# Side-chain choices in a nanobody against a DUF504 protein

The target was a DUF504 domain-containing protein from Bacteroidota: MNATATISATAIEKEDVPQLTFPKSDVLLSEMEQSERKRRIVRAMKLGNNGKYKVKIIFEDLESLKKVETTIWGVTEKNIILKKGTLIPIHRIHEIKFF

The starting nanobody was: QVQLVESGGGLVQAGGSLRLSCAASGSTSGLKQMGWYRQAPGKQRELVAAINTGDNTDYGDFVKGRFTISRGNAKNTVYLQMNSLSVEDTAVYYCAALGTLPSGQWVFYWGQGTQVTVSS

The predicted pose of the binder on its target:
């Protein structure tokens, strides 16, 4: 059978993120998309710092799409910082979903 | 659902060229990117080329200008022109599409793959 495989984002806990491997390429191919992602990250961080607002982060490691629901505590030039200092590289983030 | 159909693989001598094609059908309005990944025996899959709806592209580092991804007139078809092939390019090449379902859920669609074999 010649069926196309469909793989949905896998929910993981933030404690499992340090075990992931991330390629160097950016999952977003345009500067416009990358700039919008950065603005959404900053907004999520401000909401997390002020009210512990959780967001859903859709990102892609070496293997597959992943999602984690948590607060963003900080943002550096290259990473977002989650609770307990767990890092996700910004260039691997597809989307930040607000509730 | 999106269905992906690849074609164009085969056997080629080192230094030769191949052109792969991939057509997407079904519920394609949510697609954000299409592209090609490859996997050789005993190795992890790796990005070959990707193109988004705005025609921005990216390539794996090993490509070094030898391959070009492009979009067909129908927008649901992508091509990979592969030039200057070497034995290290031997792998199964998979068409992949990334997008969202109407529900907003993110998904990868993954073709069956087409074998590319480069002989010395």

Numbering is sequential along each chain, with no antibody scheme. Every structure and binding effect here was computed, and none was tested experimentally.

Let's begin with the site. The nanobody's CDR3 ran alongside a target strand, pairing backbone to backbone with A5, I7 and A9, while its W106 lay against target I58, H94 and E95. CDR1 and CDR2 gathered around L29, in a target loop flanked by the acidic D26 and E33. Each variant was built on, and compared with, the best design so far, which I'll call the template.

## 1. V to Y at position 107

This variant's predicted affinity for the target decreased sharply. In CDR3, valine had rested against target T6 and S8. Tyrosine gave no reliable bound model, perhaps because its ring was too large to fit beside the strand.

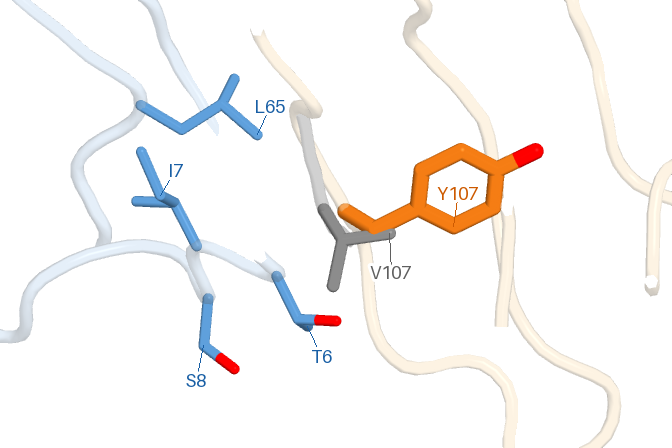
V to Y at position 107, with the old side chain gray, the new one orange, and target T6, I7, S8 and L65 blue. Dashes in these pictures mark polar contacts in a single prediction; the description keeps to bonds found in a majority of the models.

## 2. Q to W at position 33

This CDR1 substitution was predicted to be strongly affinity-reducing. Glutamine had hydrogen-bonded to the target's V27 backbone and touched L29. With tryptophan, the nanobody could not be placed with confidence, suggesting a poor fit for so bulky a ring.

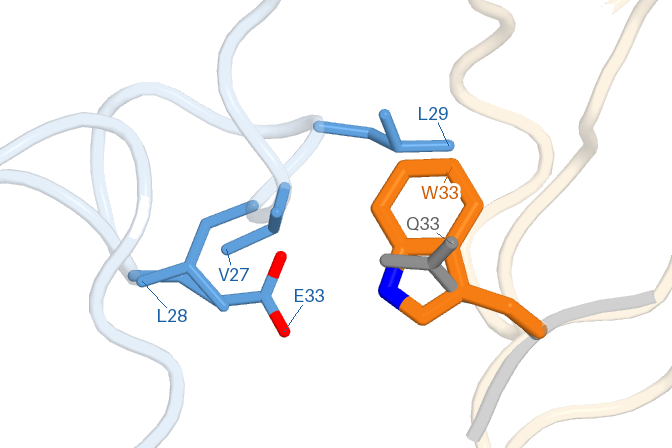
Q to W at position 33, overlaid on the template's pose, with target V27, L28, L29 and E33.

## 3. Q to E at position 105

With the template as the baseline, glutamate here raised predicted affinity greatly. This CDR3 residue traded a hydrogen bond to target S8 for a salt bridge with target K67, so charge pairing was a plausible cause. E105 was carried forward.

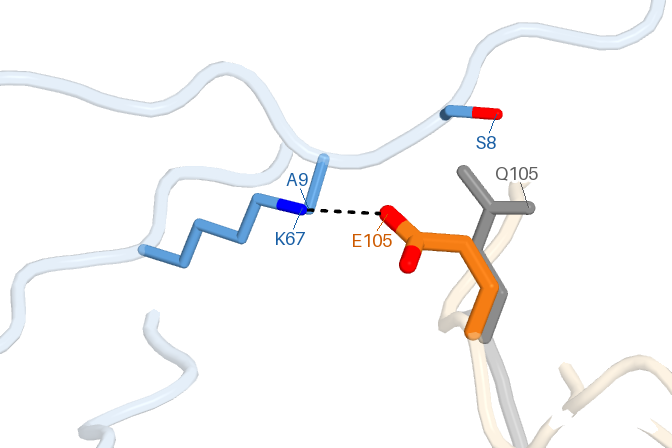
Q to E at position 105, with target S8, A9 and K67.

## 4. N to L at position 56

Set against the template, this variant's modelled affinity came out far behind. The CDR2 asparagine had lain against target L29 and S30. Leucine, similar in size but nonpolar, yielded no dependable complex, leaving the cause uncertain.

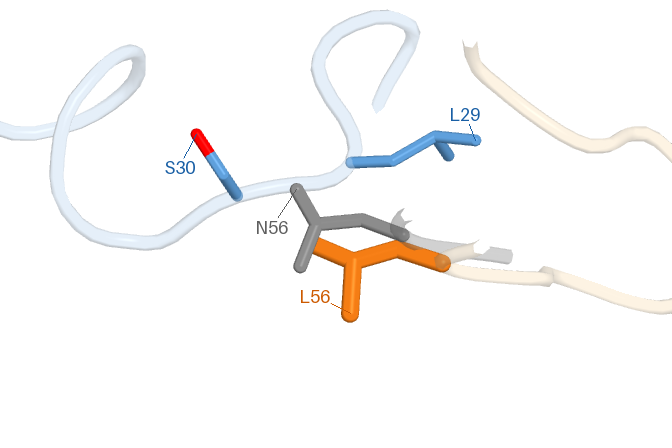
N to L at position 56, with target L29 and S30.

## 5. V to I at position 107

Predicted binding was impaired. Isoleucine still met target T6 and S8, but the binder's E105 left target K67 for S8. Even one added carbon may have nudged the loop.

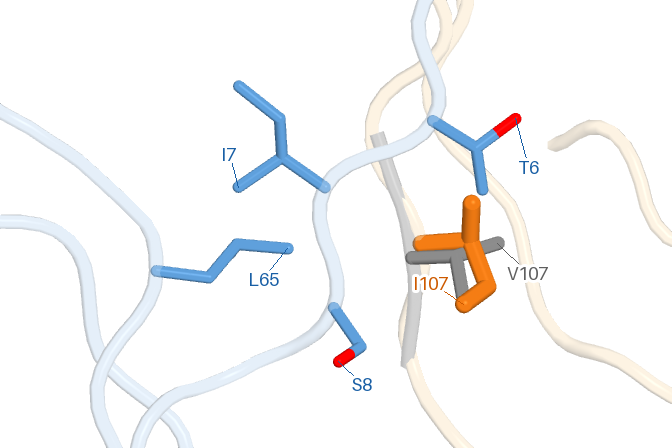
V to I at position 107, with target T6, I7, S8 and L65.

## 6. V to L at position 107

The leucine variant's computed affinity decreased. It touched target T6 and S8 as valine had, with nothing lost elsewhere, so the contacts did not explain the drop.

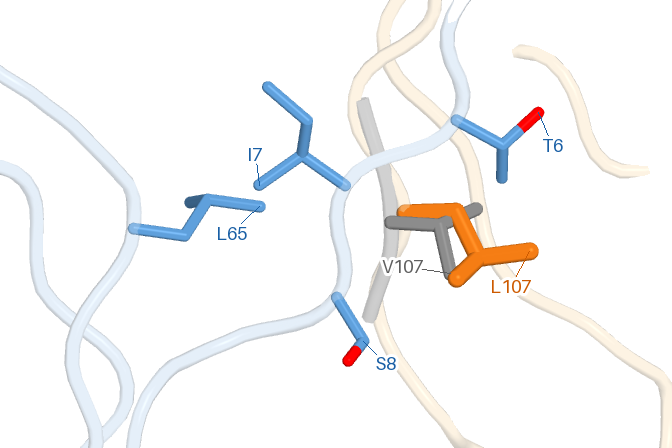
V to L at position 107, with target T6, I7, S8 and L65.

## 7. V to M at position 107

Methionine was predicted to be strongly affinity-reducing. It kept target T6 and S8, but binder E105 lost its bridge to target K67, and binder F108 left target E60. Every replacement for valine had been larger and had fared worse, which suggested limited room.

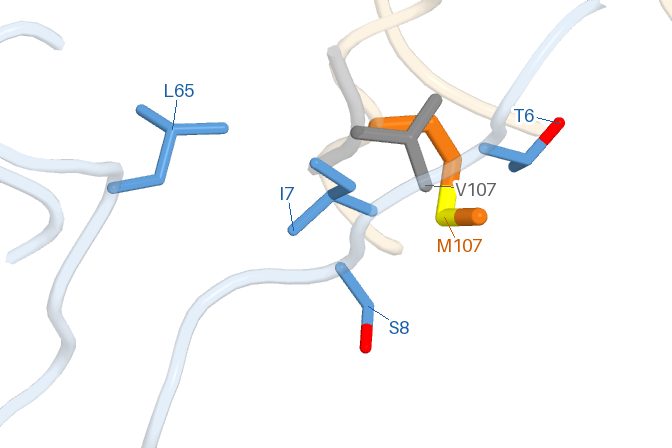
V to M at position 107, with target T6, I7, S8 and L65.

## 8. Q to R at position 33

Relative to the template, arginine here lowered predicted affinity. It preserved glutamine's contacts with target V27 and L29 and even added a salt bridge to E60. Accommodating a longer, charged side chain may have cost more than the bridge returned.

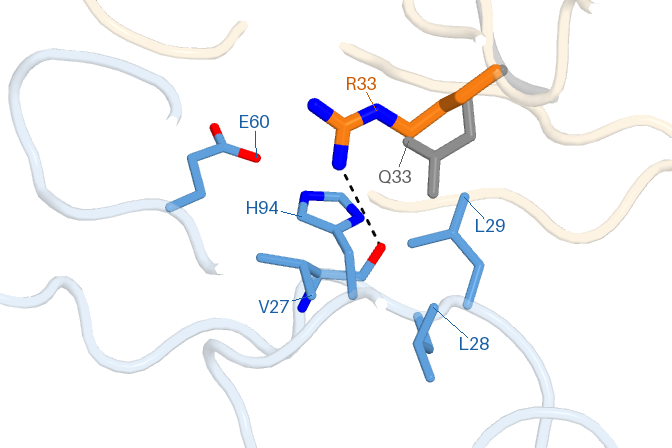
Q to R at position 33, with target V27, L29, E60 and H94.

## 9. D to R at position 58

This variant's modelled affinity came out ahead. The CDR2 aspartate had only grazed target S25, D26 and L29. Arginine hydrogen-bonded to the backbone of target D26 and L28 and lay against D26 and L29. Longer reach and removal of a negative charge near D26 could both have helped. R58 joined the template.

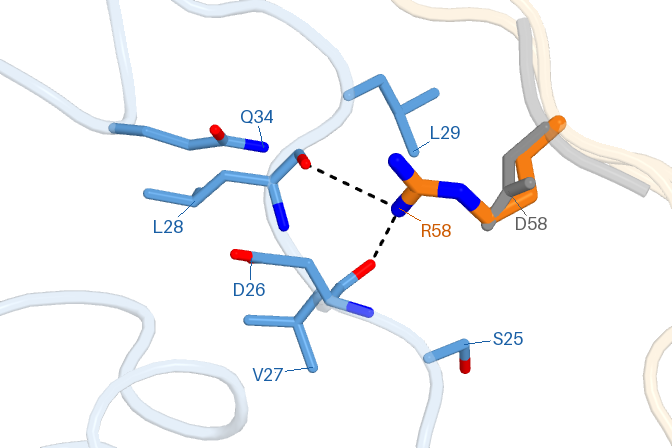
D to R at position 58, with target S25, D26, L28 and L29.

## 10. N to R at position 52

Predicted binding was severely impaired. In CDR2, asparagine had touched target L29 and hydrogen-bonded to E33. Arginine kept L29 and formed a salt bridge with E33, but binder Q33 lost target V27 and L29, and binder R45 lost its bond to the target's E63 backbone. The longer side chain probably disturbed the surrounding fit.

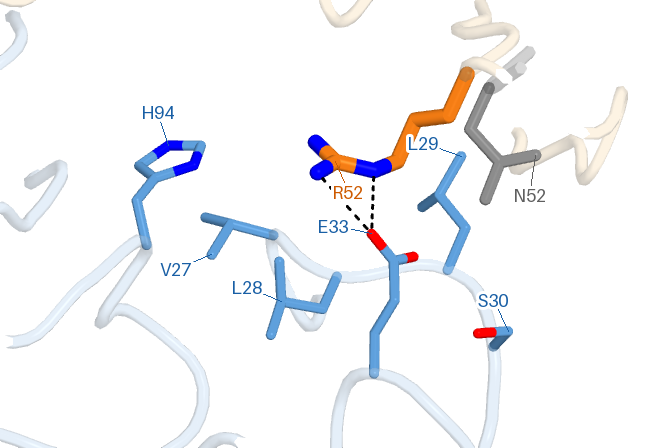
N to R at position 52, with target V27, L29, S30 and E33.

## 11. N to T at position 52

The threonine variant's predicted affinity fell steeply. Contact with target L29 survived, but the hydrogen bond to E33 did not, perhaps for lack of reach. Binder Q33 lost target V27 and L29, and binder R58 eased off target D26, although binder W106 gained a bond to target E95.

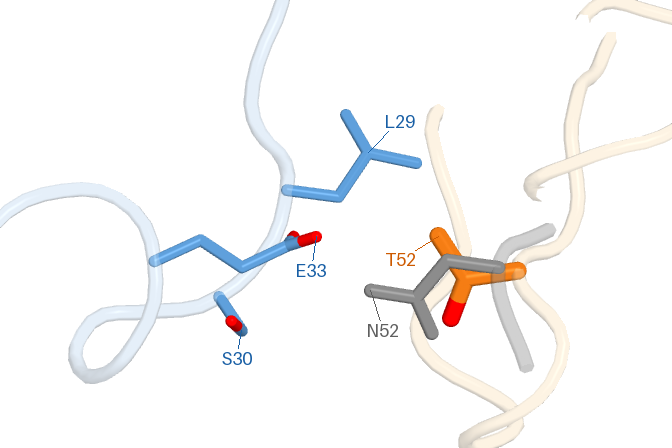
N to T at position 52, with target L29, S30 and E33.

## 12. N to V at position 52

Valine was modelled as strongly affinity-reducing. It touched target L29 but had no polar group to offer E33. Binder R45, N56 and R58 also shed contacts, while binder W110 gained one with target I7. Together, the variants here suggested that asparagine's size and hydrogen bonding both mattered.

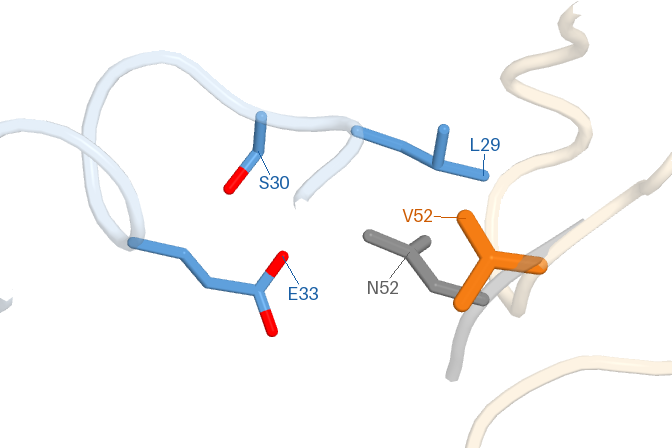
N to V at position 52, with target L29, S30 and E33.

## 13. F to R at position 108

Against the template, this CDR3 substitution raised predicted affinity. Phenylalanine had leaned on target E60 and L65. Arginine kept the L65 contact and the backbone pairing with target I7 while forming a salt bridge with E60, plausibly a better match for a partly greasy, partly acidic patch. Elsewhere, binder A50 reached target L29, while binder R58 and V107 stopped packing against target D26 and S8, respectively. R108 was carried forward.

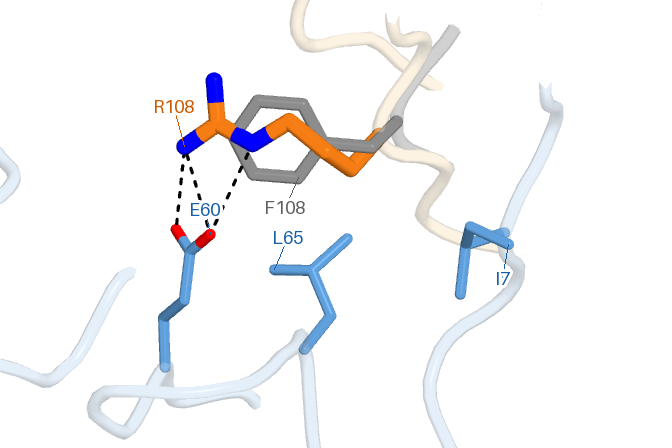
F to R at position 108, with target I7, E60 and L65.

## 14. Q to R at position 33

On the updated template, this variant's computed affinity came out behind. Arginine again held target V27 and L29, now without a bridge to E60. Binder A50 and L98 lost target L29 and H94, respectively, hinting at crowding. Binder E105, which bonded to target S8 in this template, switched to K67.

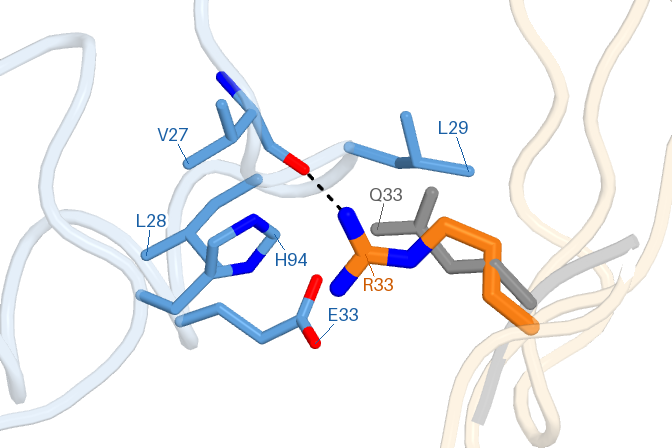
Q to R at position 33, with target V27, L29, E33 and H94.

## 15. R to K at position 58

Predicted binding was essentially preserved. Lysine lay against target D26 and L29 without arginine's hydrogen bonds to the target backbone, so those bonds appeared dispensable. Binder E105 again moved from target S8 to K67. The template kept R58.

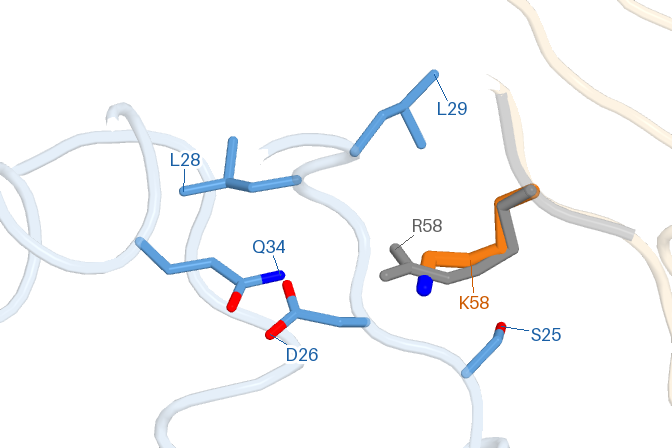
R to K at position 58, with target S25, D26, L28 and L29.

## 16. E to T at position 105

This variant's predicted affinity was about maintained. Threonine only brushed target S8, where glutamate had hydrogen-bonded, and binder Q3 lost a bond to target T4. That an uncharged residue did as well cast doubt on the K67 bridge as the whole reason for glutamate's earlier gain. E105 stayed.

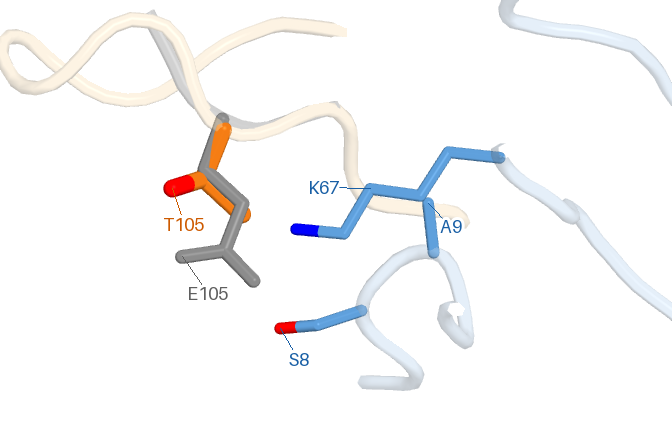
E to T at position 105, with target S8, A9 and K67.

## 17. R to Y at position 58

Tyrosine was predicted to be roughly affinity-neutral. It exchanged arginine's contacts for one with target S25, and binder Q3 and A50 lost contacts too. Positive charge thus seemed optional, and replacing the short, acidic aspartate may have been what counted. The template was unchanged.

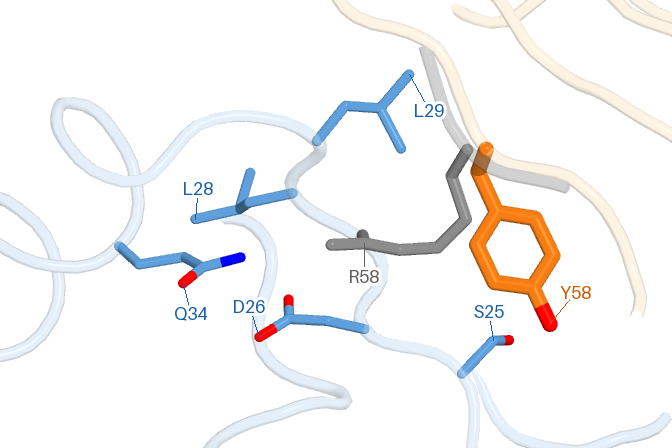
R to Y at position 58, with target S25, D26, L28 and L29.

## 18. L to I at position 31

This variant's modelled affinity came out about even. Neither CDR1 side chain made lasting contact with the target, although binder V107 regained target S8. The template kept L31.

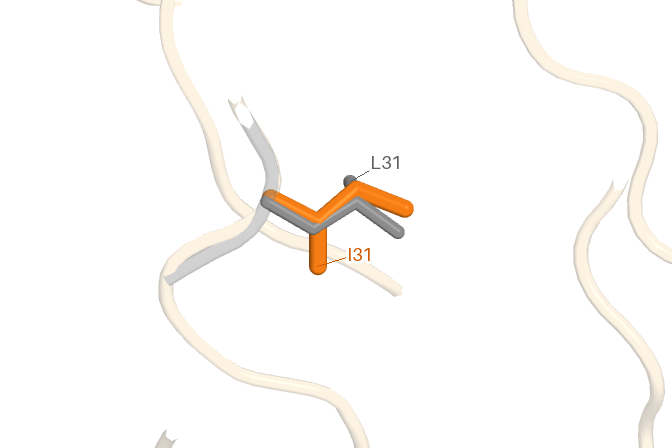
L to I at position 31, with no target residue close enough to draw.

## What this target wants from a binder

The best design came from variant 13, carried E105, R58 and R108, and was predicted to bind far better than the start: QVQLVESGGGLVQAGGSLRLSCAASGSTSGLKQMGWYRQAPGKQRELVAAINTGDNTRYGDFVKGRFTISRGNAKNTVYLQMNSLSVEDTAVYYCAALGTLPSGEWVRYWGQGTQVTVSS

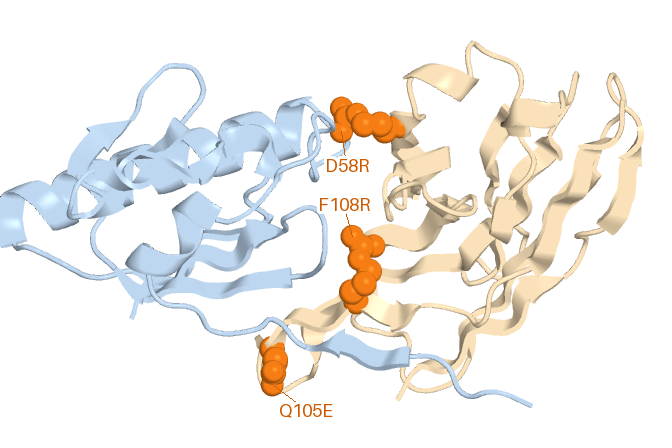
The final complex, with the target pale blue, the binder pale orange, and side chains that differ from the start as orange spheres.

So what should you take away? The predictions favored a CDR3 whose residues 106, 108 and 110 paired with the target strand, with W106 against target I58, H94 and E95, though that tryptophan was never varied. They favored compact valine at 107 and arginine at 108, facing target E60 and L65.

Around target L29, they favored the neutral amides of binder Q33, N52 and N56 over every replacement tried. There was more freedom at binder position 58, where arginine, lysine and tyrosine served about equally, and at 105, where threonine matched glutamate.

The predictions argued against aspartate at 58, glutamine at 105, extra bulk at 33, 52 or 107, and giving up the amide at 52 or 56. A new salt bridge was no guarantee of better predicted binding, since the side chain making it apparently had to fit as well.